# Design review: a nanobody against a bacterial DUF5655 domain-containing protein

The starting design was a 118-residue nanobody that sat against the N-terminal helices of a bacterial DUF5655 domain-containing protein, using CDR2, CDR3 and part of its framework.

Target sequence: MTADELMFFSPMPDALPLYEILCDRLRAECPDTILKVQQSQITFKARYGFAFVSLRRMKGCPEVFMIVSFSLSHRLESPRIALAVEPYPGRWTHHMIISEMGQIDDELLDWLREAHDFALTK

Starting nanobody: QWQLVESGGGLVQAGGSLRLSCTASGFPVSTAAMGWYRQTAGNEREWVAFITREGTTAYADSVKGRFTISRDNAKNTVYLQMNSLKPEDTAVYYCAAFSGLNPKGGHWGQGTPVTVSS

This is the structural model for those sequences.
Amino acid sequence: MTADELMFFSPMPDALPLYEILCDRLRAECPDTILKVQQSQITFKARYGFAFVSLRRMKGCPEVFMIVSFSLSHRLESPRIALAVEPYPGRWTHHMIISEMGQIDDELLDWLREAHDFALTK
Amino acid sequence: QWQLVESGGGLVQAGGSLRLSCTASGFPVSTAAMGWYRQTAGNEREWVAFITREGTTAYADSVKGRFTISRDNAKNTVYLQMNSLKPEDTAVYYCAAFSGLNPKGGHWGQGTPVTVSS
Repeated sequence: MTADELMFFSPMPDALPLYEILCDRLRAECPDTILKVQQSQITFKARYGFAFVSLRRMKGCPEVFMIVSFSLSHRLESPRIALAVEPYPGRWTHHMIISEMGQIDDELLDWLREAHDFALTK
Repeated sequence: QWQLVESGGGLVQAGGSLRLSCTASGFPVSTAAMGWYRQTAGNEREWVAFITREGTTAYADSVKGRFTISRDNAKNTVYLQMNSLKPEDTAVYYCAAFSGLNPKGGHWGQGTPVTVSS
């Protein structure tokens, strides 16, 4: 974890363990992933950005959280998805509220791997 | 059980130096990102410095060049060397540890007060 990543979480440091676990698992699943720390989000890139993390509060967020977002070619029908939008035909961006370590599970990592593979085919 | 105990705070003249210590028990400090925060009455905690598990450091602009975070894994201790202290550095200083091994988020010490007089 880089100093820029730590600084991104300086307003909500209690969310760092959630982010650290996500990054460790995502790096293991998708080792070609590149991180880009931006002002409002941390972007995960393969060829293109396929997922990002933000601290922008959505309706339903507890005191400590992070938002994990990822793009697929289709819309997921899961209650875990807080918001799904189609900014372009055939690209669905999903937003999830992550507030507990157990939410960083095999299902989430399967979705992130699918998003990673989708970005590689664009 | 995880514990963080800060020490080394006190009263110091402006321009002086202090070294804060944060001793951990229940976990190796090398397994966590470690940080220092500070807080004045009526305000939110302000980030001061981080050290990564790999030893990379970062500082708030207000302390850069004056404060140094370091880690001694053998003593299971993190330090904050504070040089060229100013009255605006007066605060309670908190050590914190952030690790995926702690499922409840970050772990915080009780704080050590620092007063910088003019």

Numbering is sequential along each chain and follows no antibody scheme. The binder's W47, F50, T52 and A58 covered a patch formed by target A3, L6, M7 and S10. Binder Y37, F98 and W108 gathered around target P13, while binder R53 formed salt bridges with target E20 and D24.

All structures and binding changes here were computed, and none was measured. Each candidate carried one replacement in the nanobody and was compared with its parent, the best design at that point.

## 1. S99Y

S99Y seemed to hurt predicted binding badly. In the parent, this CDR3 serine only grazed target P17, E20 and M101, and with tyrosine the nanobody could not be placed reliably. There may have been too little room for a ring.

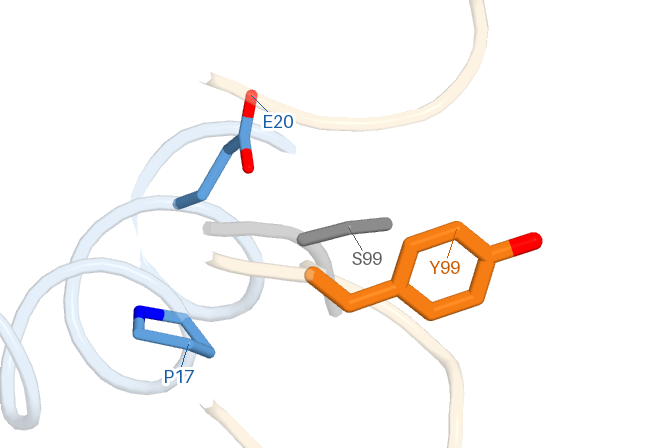
S99Y is shown near target P17 and E20, with the old side chain gray, the new one orange and target residues blue. Dashes in these pictures mark polar contacts in a single prediction; the text follows the consensus of the predictions, so the two can differ.

## 2. F50I

I read F50I as a large loss for predicted binding. The CDR2 phenylalanine had rested on target L6 and S10, whereas the isoleucine candidate had no convincing fit. A shorter, branched side chain probably could not stand in for the flat ring.

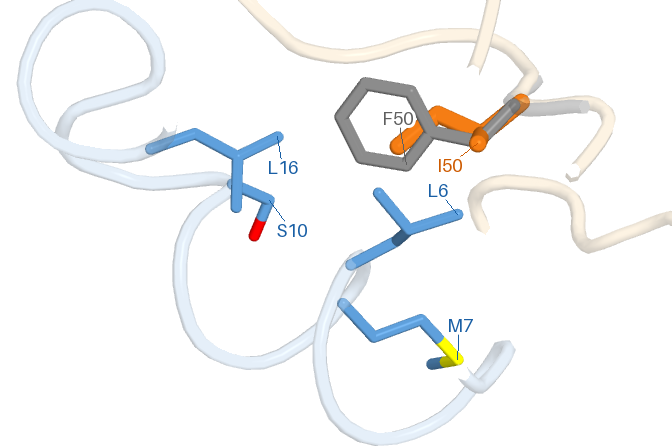
F50I is shown with target L6, M7, S10 and L16.

## 3. A58L

The modelled interaction of the A58L candidate kept about the strength of its parent's. In CDR2, leucine retained alanine's contacts with target A3 and M7 and also reached L6. The added hydrophobic contact brought no clear benefit, so alanine stayed.

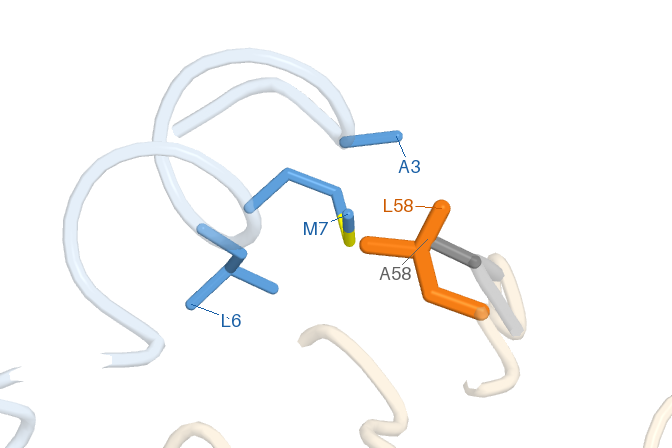
A58L is shown beside target A3, L6 and M7.

## 4. G100A

What G100A did to predicted binding was strengthen it. The CDR3 glycine had made a backbone hydrogen bond to target E20, while alanine lay against target I21 instead. Its methyl group probably buried some hydrophobic surface and may have stiffened the loop. This candidate became the parent.

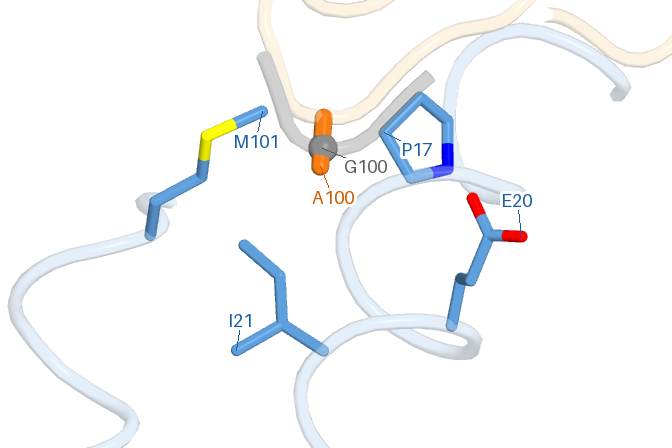
G100A is shown with target P17, E20, I21 and M101.

## 5. R53I

R53I appeared to harm computed binding. The CDR2 arginine had paired with target E20, and isoleucine found no lasting partner. Contacts shifted elsewhere too: binder A33 gained target L6, for example, while binder F98 lost target D14 and P17. The cost may have come from losing the salt bridge or from putting a hydrophobic group beside acidic residues.

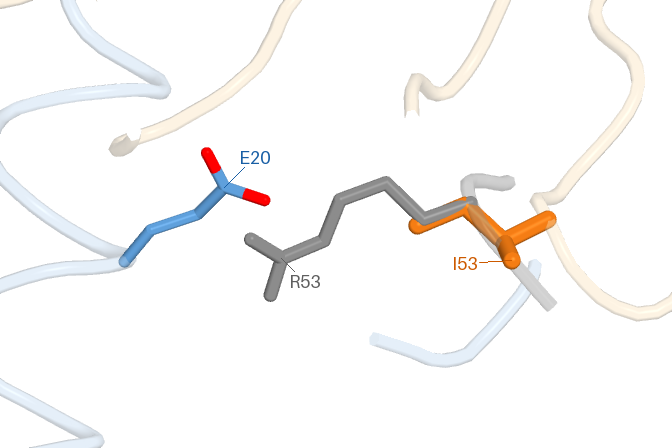
R53I is shown near target E20.

## 6. F98W

As I saw it, F98W was a gain for predicted binding. In CDR3, tryptophan kept phenylalanine's packing against target P13, L16 and P17, and added hydrogen bonding to D14 and the P13 backbone. An indole offers both a broad face and an NH donor, which plausibly suited this partly polar patch. Binder A100 also regained the backbone bond to target E20. The replacement was carried forward.

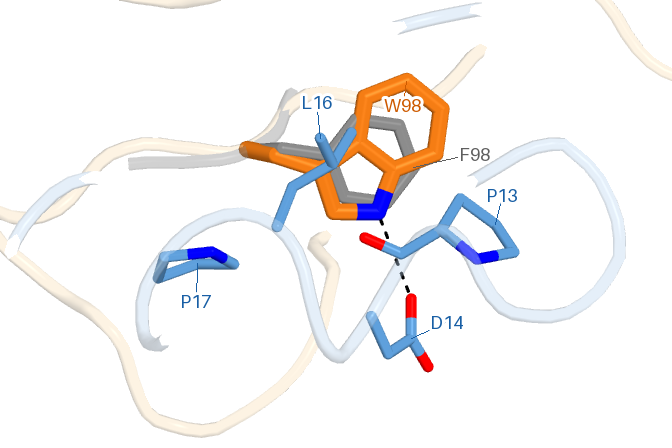
F98W is shown among target P13, D14, L16 and P17.

## 7. T52L

With T52L, the modelled interaction lost much of its strength against the parent. The CDR2 threonine had leaned on target L6, and leucine left the complex without a dependable arrangement. Crowding against the helix was a likely cause.

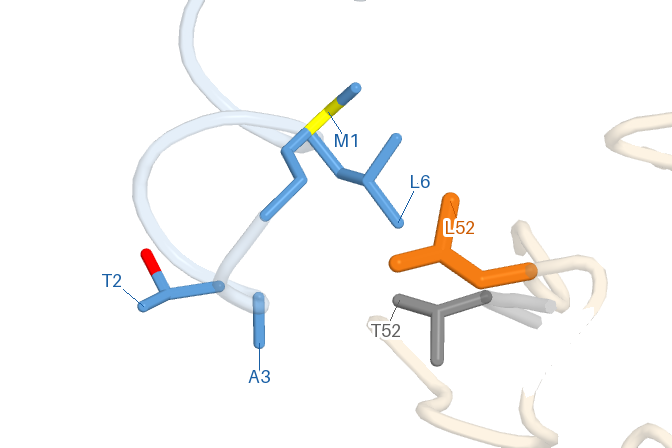
T52L is shown with target M1, T2, A3 and L6.

## 8. A100G

The predicted effect of A100G was to weaken binding greatly. Alanine had touched target E20 and I21 and bonded to E20 through its backbone. With glycine back in this CDR3 position, the binding geometry became uncertain, again suggesting that the methyl group supplied packing or loop stability.

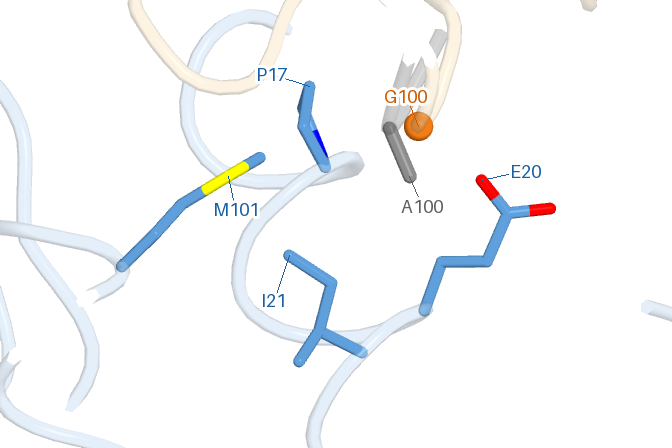
A100G is laid onto the earlier design's pose, with target P17, E20, I21 and M101.

## 9. G105N

G105N looked very damaging to predicted binding. The CDR3 glycine had only brushed target D14, and asparagine made similarly faint contact with target D14 and V64. These contacts did not explain the loss, although the loop may have needed glycine's backbone freedom.

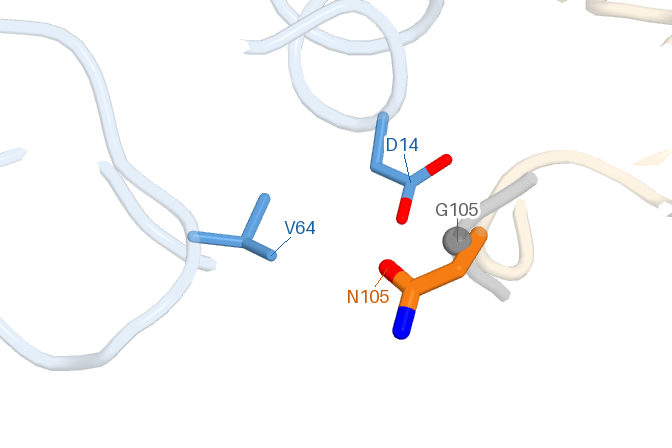
G105N is shown near target D14 and V64.

## 10. F50Y

To my eye, F50Y was a heavy loss for computed binding. Phenylalanine had nestled against target L6, M7 and S10, but tyrosine gave no trustworthy placement. Its extra hydroxyl perhaps lacked space or a hydrogen-bond partner in this largely nonpolar site.

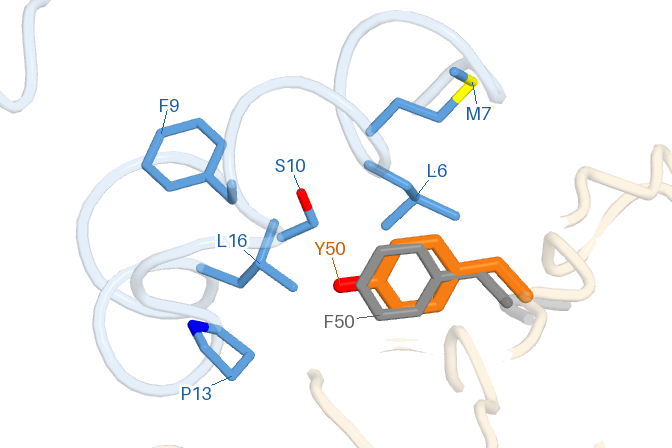
F50Y is shown with target L6, M7, F9, S10, P13 and L16.

## 11. A33I

The A33I candidate's modelled interaction gained strength over the parent's. The CDR1 alanine had scarcely reached target L6, whereas isoleucine met M1, L6 and L16, apparently filling a hydrophobic gap. Among other shifts, binder F50 traded target M7 for P13 and L16, and binder A100 lost its bond to target E20. This candidate became the parent.

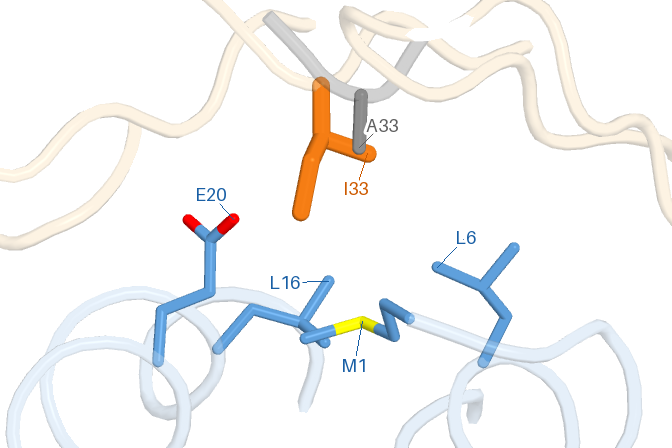
A33I is shown among target M1, L6, L16 and E20.

## 12. T52A

What T52A did was strengthen predicted binding. Alanine kept the contact with target L6, while binder E54 and T56 gained hydrogen bonds to the target's M1 backbone and binder R53 gained a salt bridge to target D24. The smaller residue may have let CDR2 settle closer, consistent with leucine's poor showing. Binder I33 and W98 gave up some contacts, but the replacement was kept.

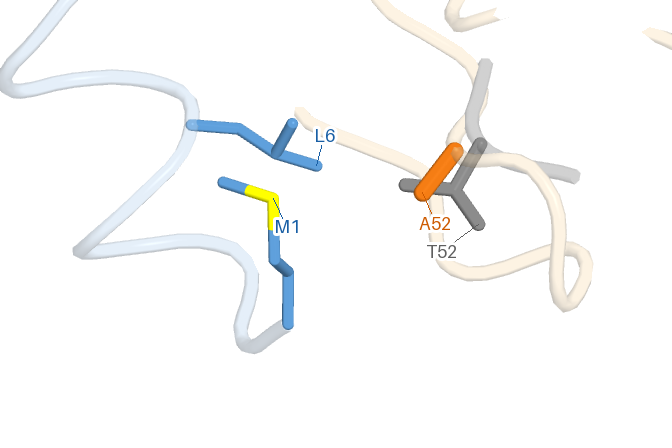
T52A is shown beside target M1 and L6.

## 13. F50V

F50V seemed to hurt modelled binding. Phenylalanine had by then spanned target L6, S10, P13 and L16, of which valine reached only L6. Binder W98 picked up target L16 and binder T56 met target A3, but this apparently did not make up for the missing ring.

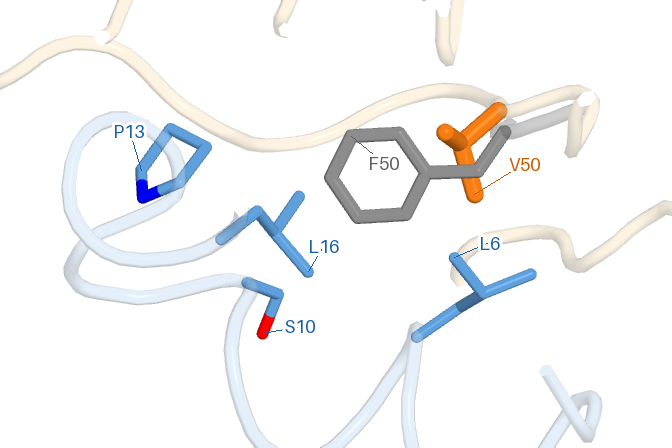
F50V is shown with target L6, S10, P13 and L16.

## 14. I33S

I took I33S to be a loss for predicted binding. Serine exchanged isoleucine's packing against target L6, L16 and E20 for a hydrogen bond to E20. Together with the comparison to alanine, this suggested that the position benefited more from hydrophobic bulk than from a polar link.

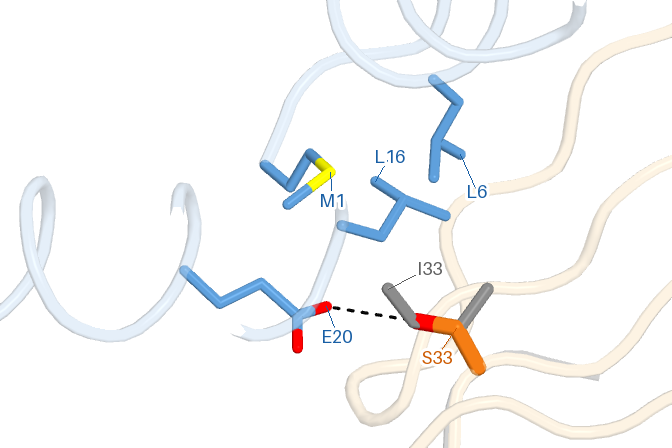
I33S is shown with target M1, L6, L16 and E20.

## 15. R53S

With R53S, the computed interaction stayed about as strong as the parent's. The salt bridges to target E20 and D24 disappeared, serine only skimmed E20, and binder T56 gained contact with target L6. The charge therefore looked dispensable in this parent, and isoleucine's earlier penalty may have reflected its shape or hydrophobicity. Arginine was retained.

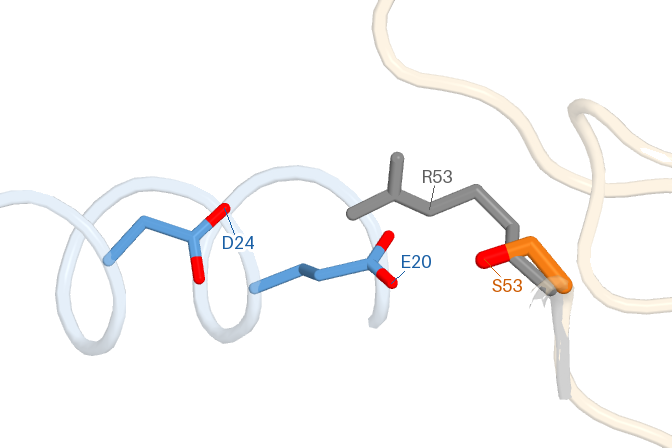
R53S is shown near target E20 and D24.

## 16. W98M

The expected effect of W98M was to leave binding much as it was. Methionine lost tryptophan's hydrogen bond to target D14 but covered P13, L16 and P17. Binder G106 also lost its bond to target D14, while binder W108 gained one and packed against target P13, possibly compensating. Tryptophan stayed.

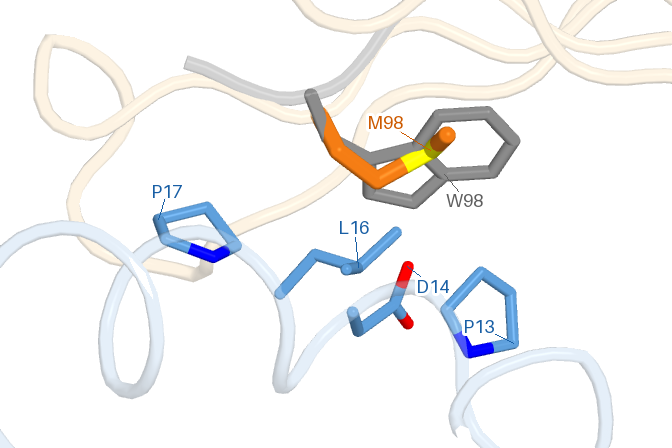
W98M is shown among target P13, D14, L16 and P17.

## The best design and what the target wants

Candidate 12 was the best overall, carrying A33I, T52A, F98W and G100A. Its predicted binding was far better than the starting design's, and its interface was modelled with confidence.

Final nanobody: QWQLVESGGGLVQAGGSLRLSCTASGFPVSTAIMGWYRQTAGNEREWVAFIAREGTTAYADSVKGRFTISRDNAKNTVYLQMNSLKPEDTAVYYCAAWSALNPKGGHWGQGTPVTVSS

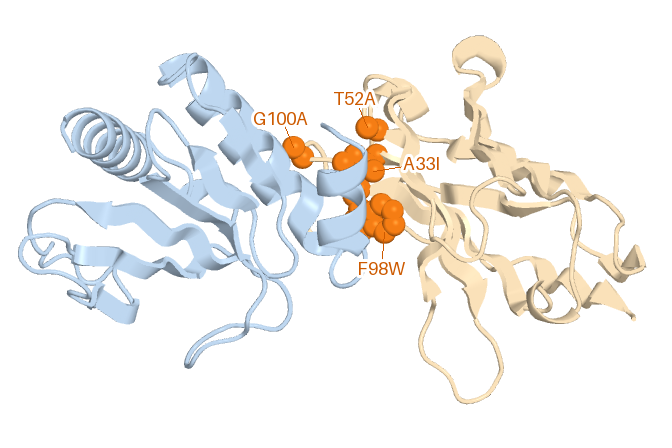
The final complex is shown with the target pale blue, the binder pale orange and the side chains changed from the start as orange spheres.

The predictions favored close hydrophobic coverage of target L6, P13, L16 and P17. On the binder, that meant phenylalanine at 50, a bulky aliphatic residue such as isoleucine at 33, and tryptophan at 98, where methionine did about as well. Alanine was preferred at 52, against target L6, and at 100, against target I21.

Binder Y37 and W47, which were never varied, supported this core around target S10, while binder E54, T56 and G106 supplied hydrogen bonds. There was some freedom at binder position 58, which accepted alanine or leucine, and at 53, which accepted arginine or serine.

The predictions argued against large side chains at binder positions 52 and 99, isoleucine at 53, serine at 33, glycine at 100 and asparagine at 105. Binder F50 was best left alone, since both smaller aliphatic residues and tyrosine weakened modelled binding.